Target, a DUF1579 domain-containing protein: MHEEMRRLTAAFAGDWAGTDAVQPSPYGPGGPGKARMTVRPALNGHHLVLDYVFDRGEAGAFTAHGVLTWDPDVAVHLLFWFDDMGYVPATPAPGLWGPVEGAEEPGAEGYTFIRTSPRGRARHRYWWPVPDHMETAIDRSTDGGLTWTPFLKGTYRRQG

Starting minibinder: SPDAQLSFQIKLNYMVALHELKQAEAVLESGDNSPEAQQRYRDALEEYKKALAVYEARLKEKAQ

Predicted complex (target, then binder):
Amino acid sequence: MHEEMRRLTAAFAGDWAGTDAVQPSPYGPGGPGKARMTVRPALNGHHLVLDYVFDRGEAGAFTAHGVLTWDPDVAVHLLFWFDDMGYVPATPAPGLWGPVEGAEEPGAEGYTFIRTSPRGRARHRYWWPVPDHMETAIDRSTDGGLTWTPFLKGTYRRQG
Amino acid sequence: SPDAQLSFQIKLNYMVALHELKQAEAVLESGDNSPEAQQRYRDALEEYKKALAVYEARLKEKAQ
């Protein structure tokens, strides 16, 4: 198992419960919802398997399944992400550990993944102010990553 | 720090471009010679060259 997977697993593995808040868009109102994220090692710890639920009650629920891994040929983490809306991304999102932009905590570090599609780019950021507290953010860009508009923010506590 | 954040963003953009270039190469190597596959490769190569130049310039700057 690569050392990069040990660091990823130490940060991400667990049963996480929290709140996500999504921004308004032409496709729906914004607002908060209950969120769950379960992240477990798989296949001898070479991958992490992720299950995500974002439940907004009457506004509906969104679910996704993902895989977090390390690609030693390019030296980058990959996030594979499949949702319940039938969209299949062309490529997984590459990412790295490093400084997290816009974190409330000065000097915060975490993981940043960049997903690219015909509609633009999405930036997924994850950081841990303390090990049992995970902060998340998703931003969108339509100018190739020069500027980012917030789309979703979340805060989670590790369960159990 | 703003300086560390910039260095990380430059490195991440370089790695993203390299990853896309490798994906585009794999498509061509699989035998897909369509205009779409060829254009994907040319675009990925151009972005990789730009990202590499920015990353190398940053490394030289930090070596002072």
């Amino acid at each position: 198992m690569h050392e990069e997977m040990r660091r990823l697993t130490a940060a991400f593995a667990g049963d996480w419960a929290g709140t996500d808040a999504v921004q308004p868009s032409p496709y729906g109102p914004g607002g908060p919802g209950k969120a769950r994220m379960t992240v477990r090692p798989a296949l001898n710890g070479h991958h992490l398997v992720l299950d995500y639920v974002f439940d907004r009650g009457e506004a509906g629920a969104f679910t996704a399944h993902g895989v977090l891994t390390w690609d030693p040929d390019v030296a980058v983490h990959l996030l594979f992400w499949f949702d319940d809306m039938g969209y299949v991304p062309a490529t997984p999102a590459p990412g790295l550990w490093g400084p997290v932009e816009g974190a409330e905590e000065p000097g915060a570090e975490g993981y940043t993944f960049i997903r690219t599609s015909p509609r633009g780019r999405a930036r997924h950021r994850y950081w841990w102010p303390v090990p049992d507290h995970m902060e998340t953010a998703i931003d969108r860009s339509t100018d190739g990553g020069l500027t980012w508009t917030p789309f979703l923010k979340g805060t989670y506590r590790r369960q159990g | 720090s703003p300086d560390a954040q910039l260095s990380f963003q430059i490195k991440l953009n370089y790695m993203v471009a390299l990853h896309e270039l490798k994906q585009a190469e794999a498509v061509l190597e699989s035998g897909d010679n369509s205009p779409e596959a060829q254009q994907r490769y040319r675009d990925a190569l151009e972005e990789y060259k730009k990202a590499l130049a920015v990353y190398e310039a940053r490394l030289k700057e930090k070596a002072q």

All structures and binding effects described here are computed estimates, and only experiments could confirm them.

## Variant 1: K22I

Problem: Does K22I give better affinity for the target than the working design (the best so far, initially the starting binder) has?

Solution: No, predicted affinity is poorer. Lys22, in the binder's first helix, only grazes target Val74, whereas Ile22 rests against it. That closer nonpolar contact does not explain the decline, and the edit is dropped.

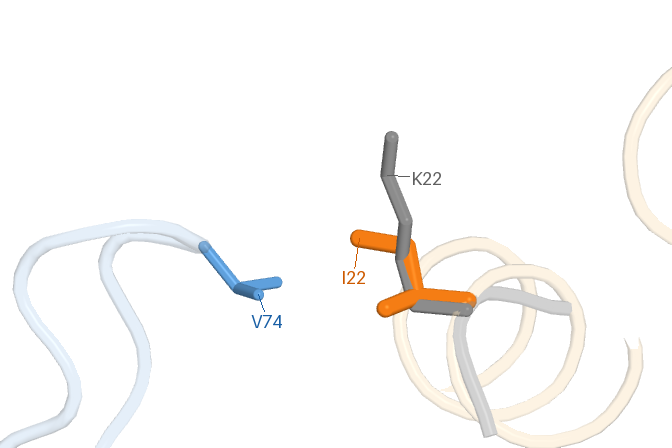
K22I beside target Val74, with the old side chain gray, the new one orange and the target's residues blue. Only one of the repeated predictions is pictured each time, with dashes for its possible hydrogen bonds; the text follows the consensus of the predictions, so the two can differ.

## Variant 2: F8T

Problem: Would F8T likely compromise the binder's hold on the target?

Solution: Yes, a severe loss is predicted. Binder Phe8, in the first helix, lies across target strand residues Leu96, Trp97, Gly98, Pro99 and Thr112. With threonine, no reliable binding arrangement emerges, probably because this small, polar side chain cannot cover the same surface.

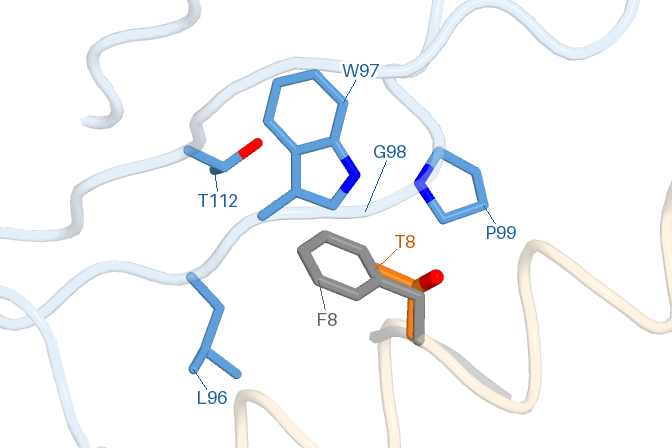
F8T with target Leu96, Trp97, Gly98, Pro99 and Thr112.

## Variant 3: L12I+K22L

Problem: Is binding to the target enhanced by the L12I+K22L variant?

Solution: No, modelled binding is greatly diminished. Binder Leu12 normally nestles against target Gly95, Leu96, Thr112 and Ile114, while binder Lys22 skims target Val74. The variant cannot be placed with confidence. Isoleucine branches nearer the backbone and may fit position 12 poorly, but neither edit is tested alone.

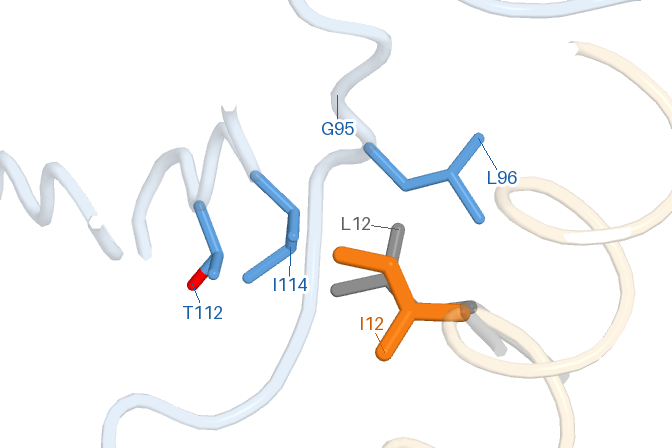
L12I with target Gly95, Leu96, Thr112 and Ile114.

## Variant 4: Q5R+H19F

Problem: If Q5R+H19F is introduced, does binding go down?

Solution: No, it is predicted to hold steady. Early in the binder's first helix, Gln5 leans on target Glu101, while Arg5 only brushes target Pro99, Glu101 and Gly107. Further along, binder His19 meets target Leu78 and Pro94, and Phe19 adds target Val74 and Pro92. A loss and a gain may cancel, or both edits may matter little. Neither is kept.

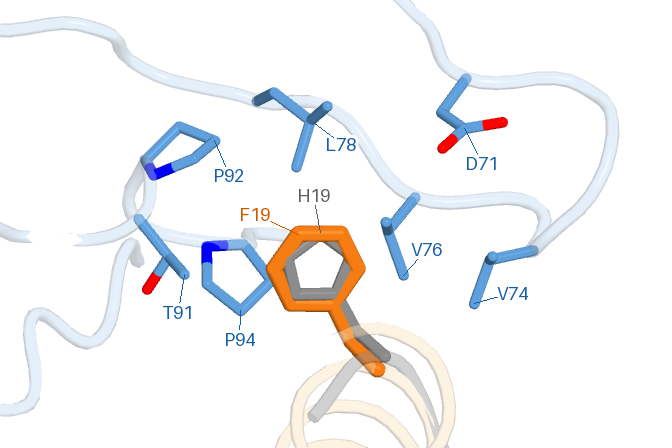
H19F among target residues including Val74, Leu78, Pro92 and Pro94.

## Variant 5: L12P

Problem: Does L12P give better affinity than the working design has?

Solution: No, computed affinity is far poorer. No dependable complex is found once binder Leu12 stops filling the space by target Gly95, Leu96, Thr112 and Ile114. Proline lacks the backbone amide hydrogen that a helix uses for hydrogen bonding, so it probably also distorts the binding helix.

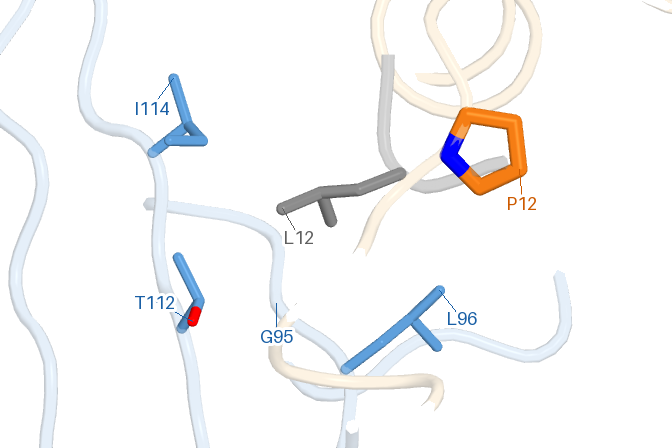
L12P laid onto the earlier design's pose, with target Gly95, Leu96, Thr112 and Ile114.

## Variant 6: K11G

Problem: Would K11G likely compromise the binder's grip?

Solution: Yes, the grip is expected to weaken drastically. Binder Lys11 lies against target Leu96, a pairing that suits lysine's long hydrocarbon stem. The glycine variant has no convincing placement, plausibly because it both removes that stem and makes the first helix more flexible.

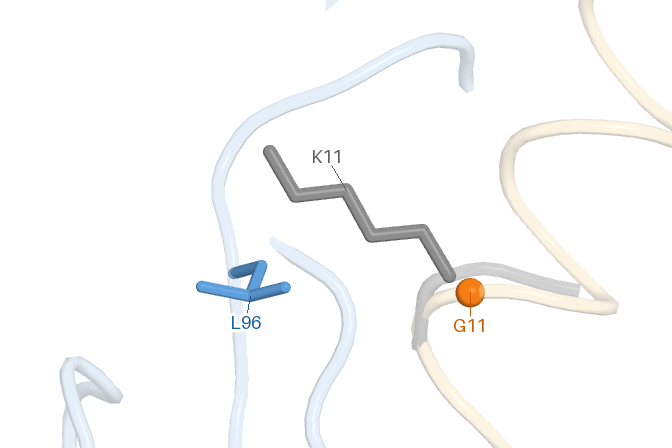
K11G beside target Leu96.

## Variant 7: A4L+L12V

Problem: Is binding enhanced by the A4L+L12V variant?

Solution: No, predicted binding is diminished. Binder position 4 only skims target Pro99, as either alanine or leucine. Binder Val12 keeps target Ile114 but loses Gly95, Leu96 and Thr112. Nearby, binder Met15 trades target Ala75 for Pro94 and Gly95, and binder Val16 loses target Pro94. Valine's shorter reach is the likelier cause, although the edits are not separated.

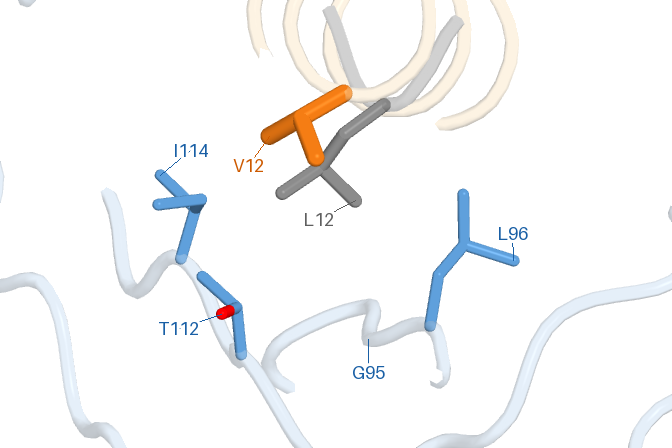
L12V with target Gly95, Leu96, Thr112 and Ile114.

## Variant 8: E20P

Problem: If E20P is introduced, does binding go down?

Solution: Yes, it drops sharply in the prediction. Binder Glu20 has only a glancing contact with target loop residue Thr91, yet the proline variant finds no trustworthy position on the target. With so little contact to lose, disruption of the first helix is the probable explanation.

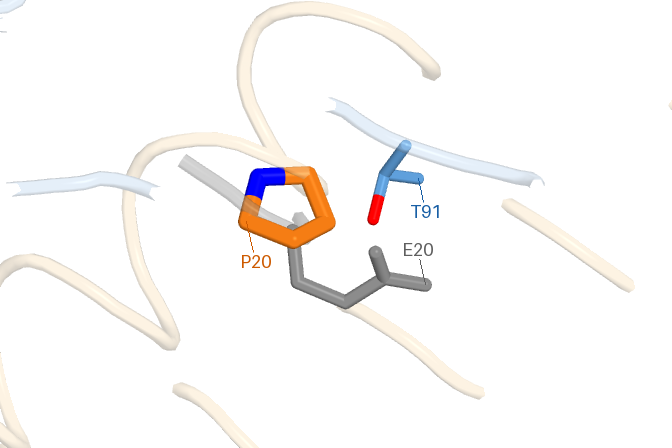
E20P beside target Thr91.

## Variant 9: N13D

Problem: Does N13D give this binder better affinity than the working design has?

Solution: No, modelled affinity is poorer. Binder Asn13 lightly touches target Arg121, while Asp13 makes no lasting target contact, so the opposite charges yield no stable salt bridge. Binder Gln23 gains a contact with target Thr91. These small shifts do not clearly account for the loss.

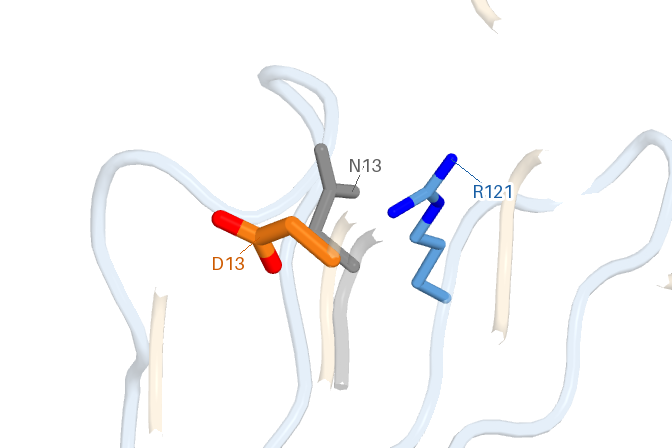
N13D beside target Arg121.

## Variant 10: Q9Y

Problem: Would Q9Y likely compromise the binder's hold?

Solution: Unlikely; the predicted hold stays about the same. Binder Gln9 has no consistent partner on the target, and Tyr9 merely brushes target Pro99, Glu101, Arg123 and Arg125. The ring apparently buries too little surface to help, and the edit is not adopted.

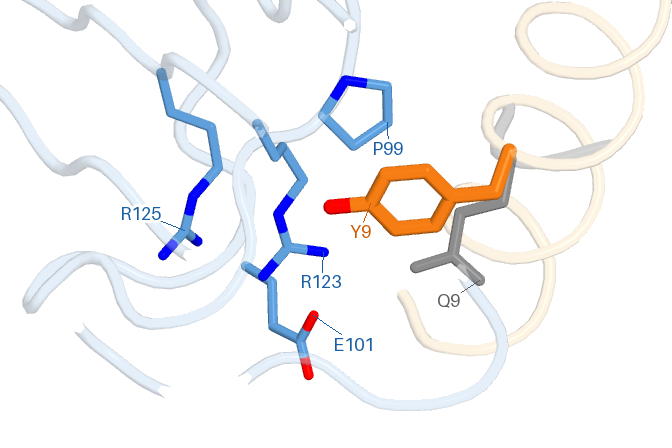
Q9Y with target Pro99, Glu101, Arg123 and Arg125.

## Variant 11: Q5S

Problem: Is binding to the target enhanced by Q5S?

Solution: No, computed binding is essentially unaltered. Binder Gln5 rests on target Glu101, whereas the shorter Ser5 just reaches target Pro99 and Glu101. This suggests that the glutamine contact contributes little. The starting binder remains the working design.

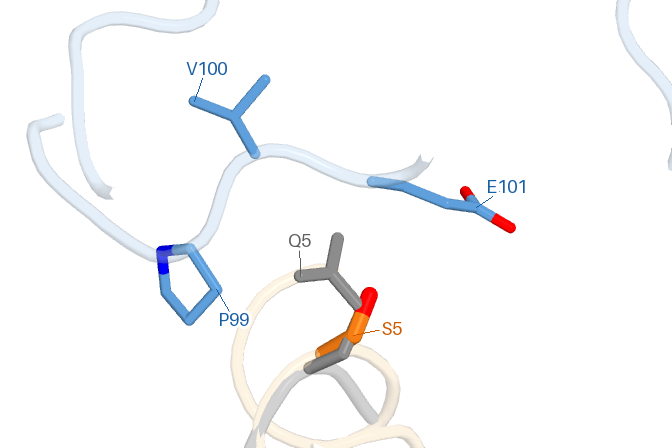
Q5S with target Pro99, Val100 and Glu101.

## Variant 12: Q9K+V16F

Problem: With Q9K+V16F in place, does binding go down?

Solution: Yes, a steep drop is predicted. Binder Gln9 has no stable target contact to lose, but binder Val16 sits against target Pro94 and Ile114. The variant yields no reliable complex. Phenylalanine may be too bulky for valine's place, though an effect of the added lysine charge cannot be excluded.

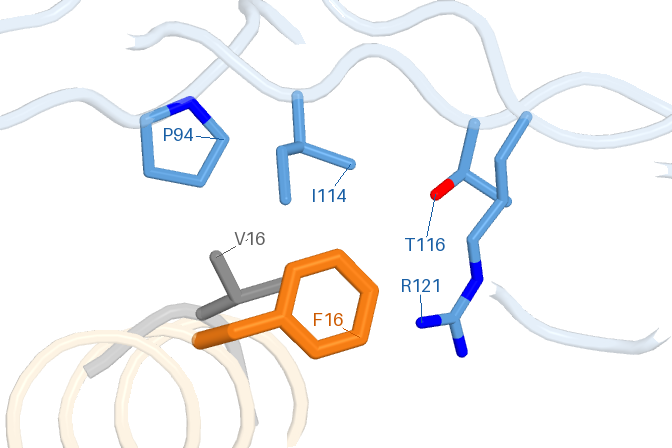
V16F with target Pro94, Ile114, Thr116 and Arg121.

## Variant 13: F8M

Problem: Does F8M give better affinity than the working design has?

Solution: No, predicted affinity is far poorer. Without binder Phe8 spanning target Leu96 through Pro99 and Thr112, the binder's placement again becomes uncertain. Methionine is sizeable and nonpolar but flexible, so this patch seems to need a flat, rigid ring as well as hydrophobicity.

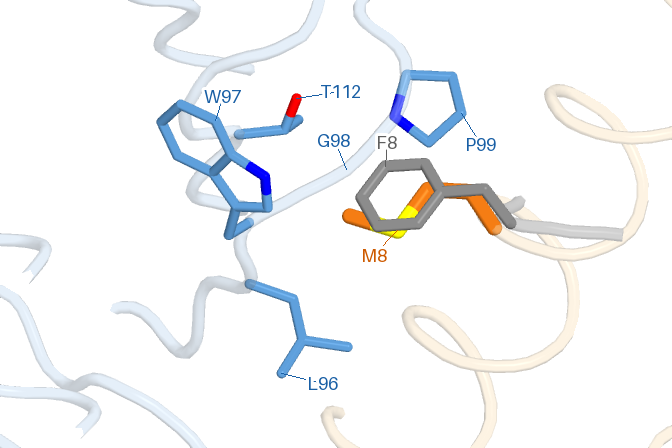
F8M with target Leu96, Trp97, Gly98, Pro99 and Thr112.

## Variant 14: Q5I

Problem: Would Q5I likely compromise the binder's hold on the target?

Solution: Unlikely; the hold is predicted to tighten. Binder Ile5 lies against target loop residue Glu101, as Gln5 does, and binder Met15 loses target Ala75. The contacts offer no clear reason for the gain, although isoleucine may sit better against the nonpolar stem of the glutamate. Q5I joins the working design.

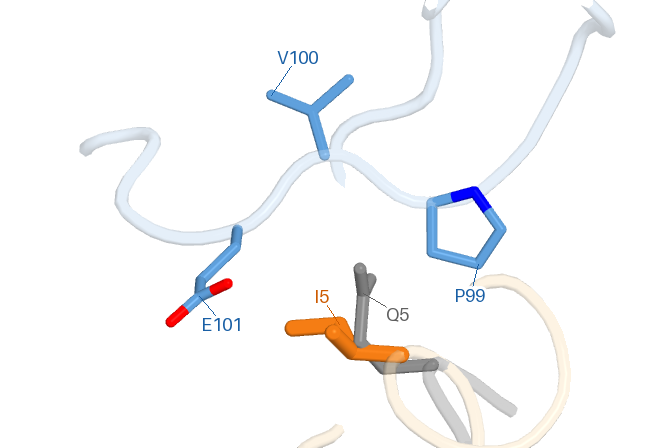
Q5I with target Pro99, Val100 and Glu101.

## Variant 15: F8L+M15A

Problem: Is binding enhanced by adding F8L+M15A to the working design?

Solution: No, modelled binding is diminished. Binder Leu8 retains target Gly98 and Pro99 but loses the ring's contacts with Leu96, Trp97 and Thr112. Binder Met15 now meets target Val74 and Val76, of which Ala15 keeps only Val76, and binder His19 also loses target Val74. Reduced coverage at position 8 fits the other results there, but either edit could contribute. Both are dropped.

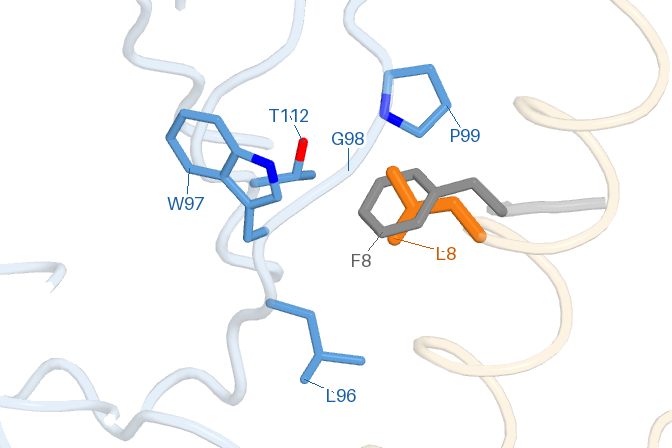
F8L with target Leu96, Trp97, Gly98, Pro99 and Thr112.

## Variant 16: M15S+H19F

Problem: If M15S+H19F is introduced, does binding go down?

Solution: No, it is predicted to go up. Binder Met15 presses on target Val74 and Val76, whereas Ser15 only grazes these and Leu96. Binder Phe19 keeps the working design's His19 contacts with target Leu78, Pro92 and Pro94, giving up Val74. Phenylalanine plausibly suits that nonpolar patch better than the more polar histidine, and serine may leave it room to settle. Since H19F brings no gain alongside Q5R and neither edit is tested alone, credit goes to the pair. Both are carried forward.

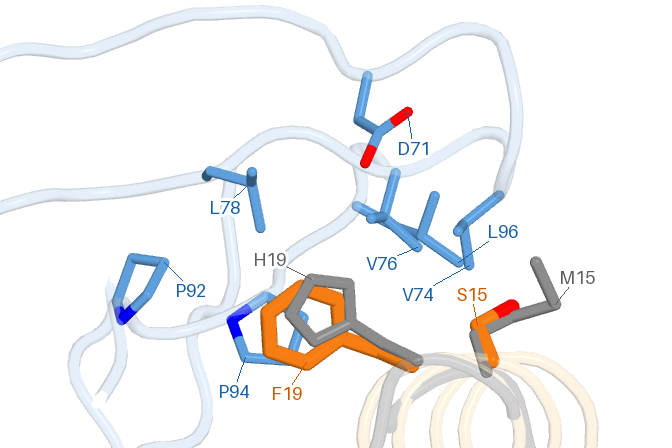
M15S+H19F among target residues including Val74, Val76, Leu78, Pro92, Pro94 and Leu96.

## Variant 17: K49E

Problem: Does K49E give better affinity than the working design has?

Solution: No, computed affinity is about equal. Position 49 lies in the binder's second helix, where neither lysine nor glutamate steadily contacts the target, which probably explains why reversing the charge matters little. The edit is not kept.

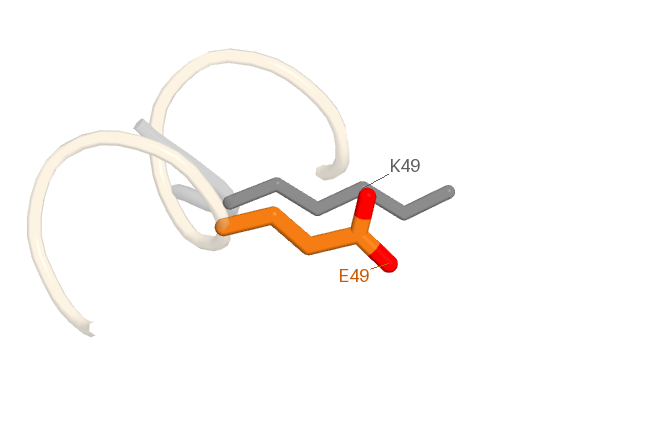
K49E on the binder, with no target residue close enough to be drawn.

## What the target wants

The best design carries Q5I+M15S+H19F and is predicted to bind far better than the starting binder: SPDAILSFQIKLNYSVALFELKQAEAVLESGDNSPEAQQRYRDALEEYKKALAVYEARLKEKAQ

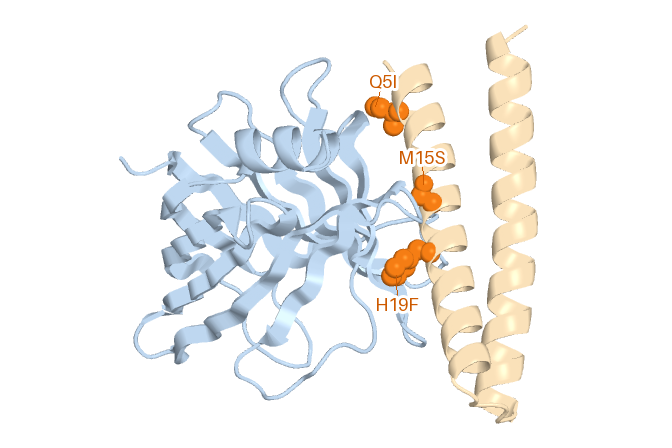
The whole final complex, with the target pale blue, the binder pale orange and the side chains changed by Q5I+M15S+H19F as orange spheres.

The predictions favor a helix that lays a largely nonpolar face across the target's strands and neighboring loops. In the confidently modelled final interface, binder Phe8 covers target Leu96 through Pro99 and Thr112, and binder Leu12 fits against target Gly95, Leu96, Thr112 and Ile114. Every variant that replaces either fares worse, suggesting a need for a broad ring at position 8 and leucine's shape and reach at position 12.

Around them, the favored binder has the long stem of Lys11 on target Leu96, compact Val16 on target Pro94 and Ile114, and Leu18 on target Val74, while its Gln9 now hydrogen-bonds to target Glu101. Predicted gains come from isoleucine at binder position 5, and from pairing a small Ser15 with a nonpolar Phe19 ring that rests on target Leu78, Pro92 and Pro94.

The predictions argue against proline or glycine within the binding helix, aspartate at binder position 13, isoleucine at 22 and, less certainly, a bulky ring at 16.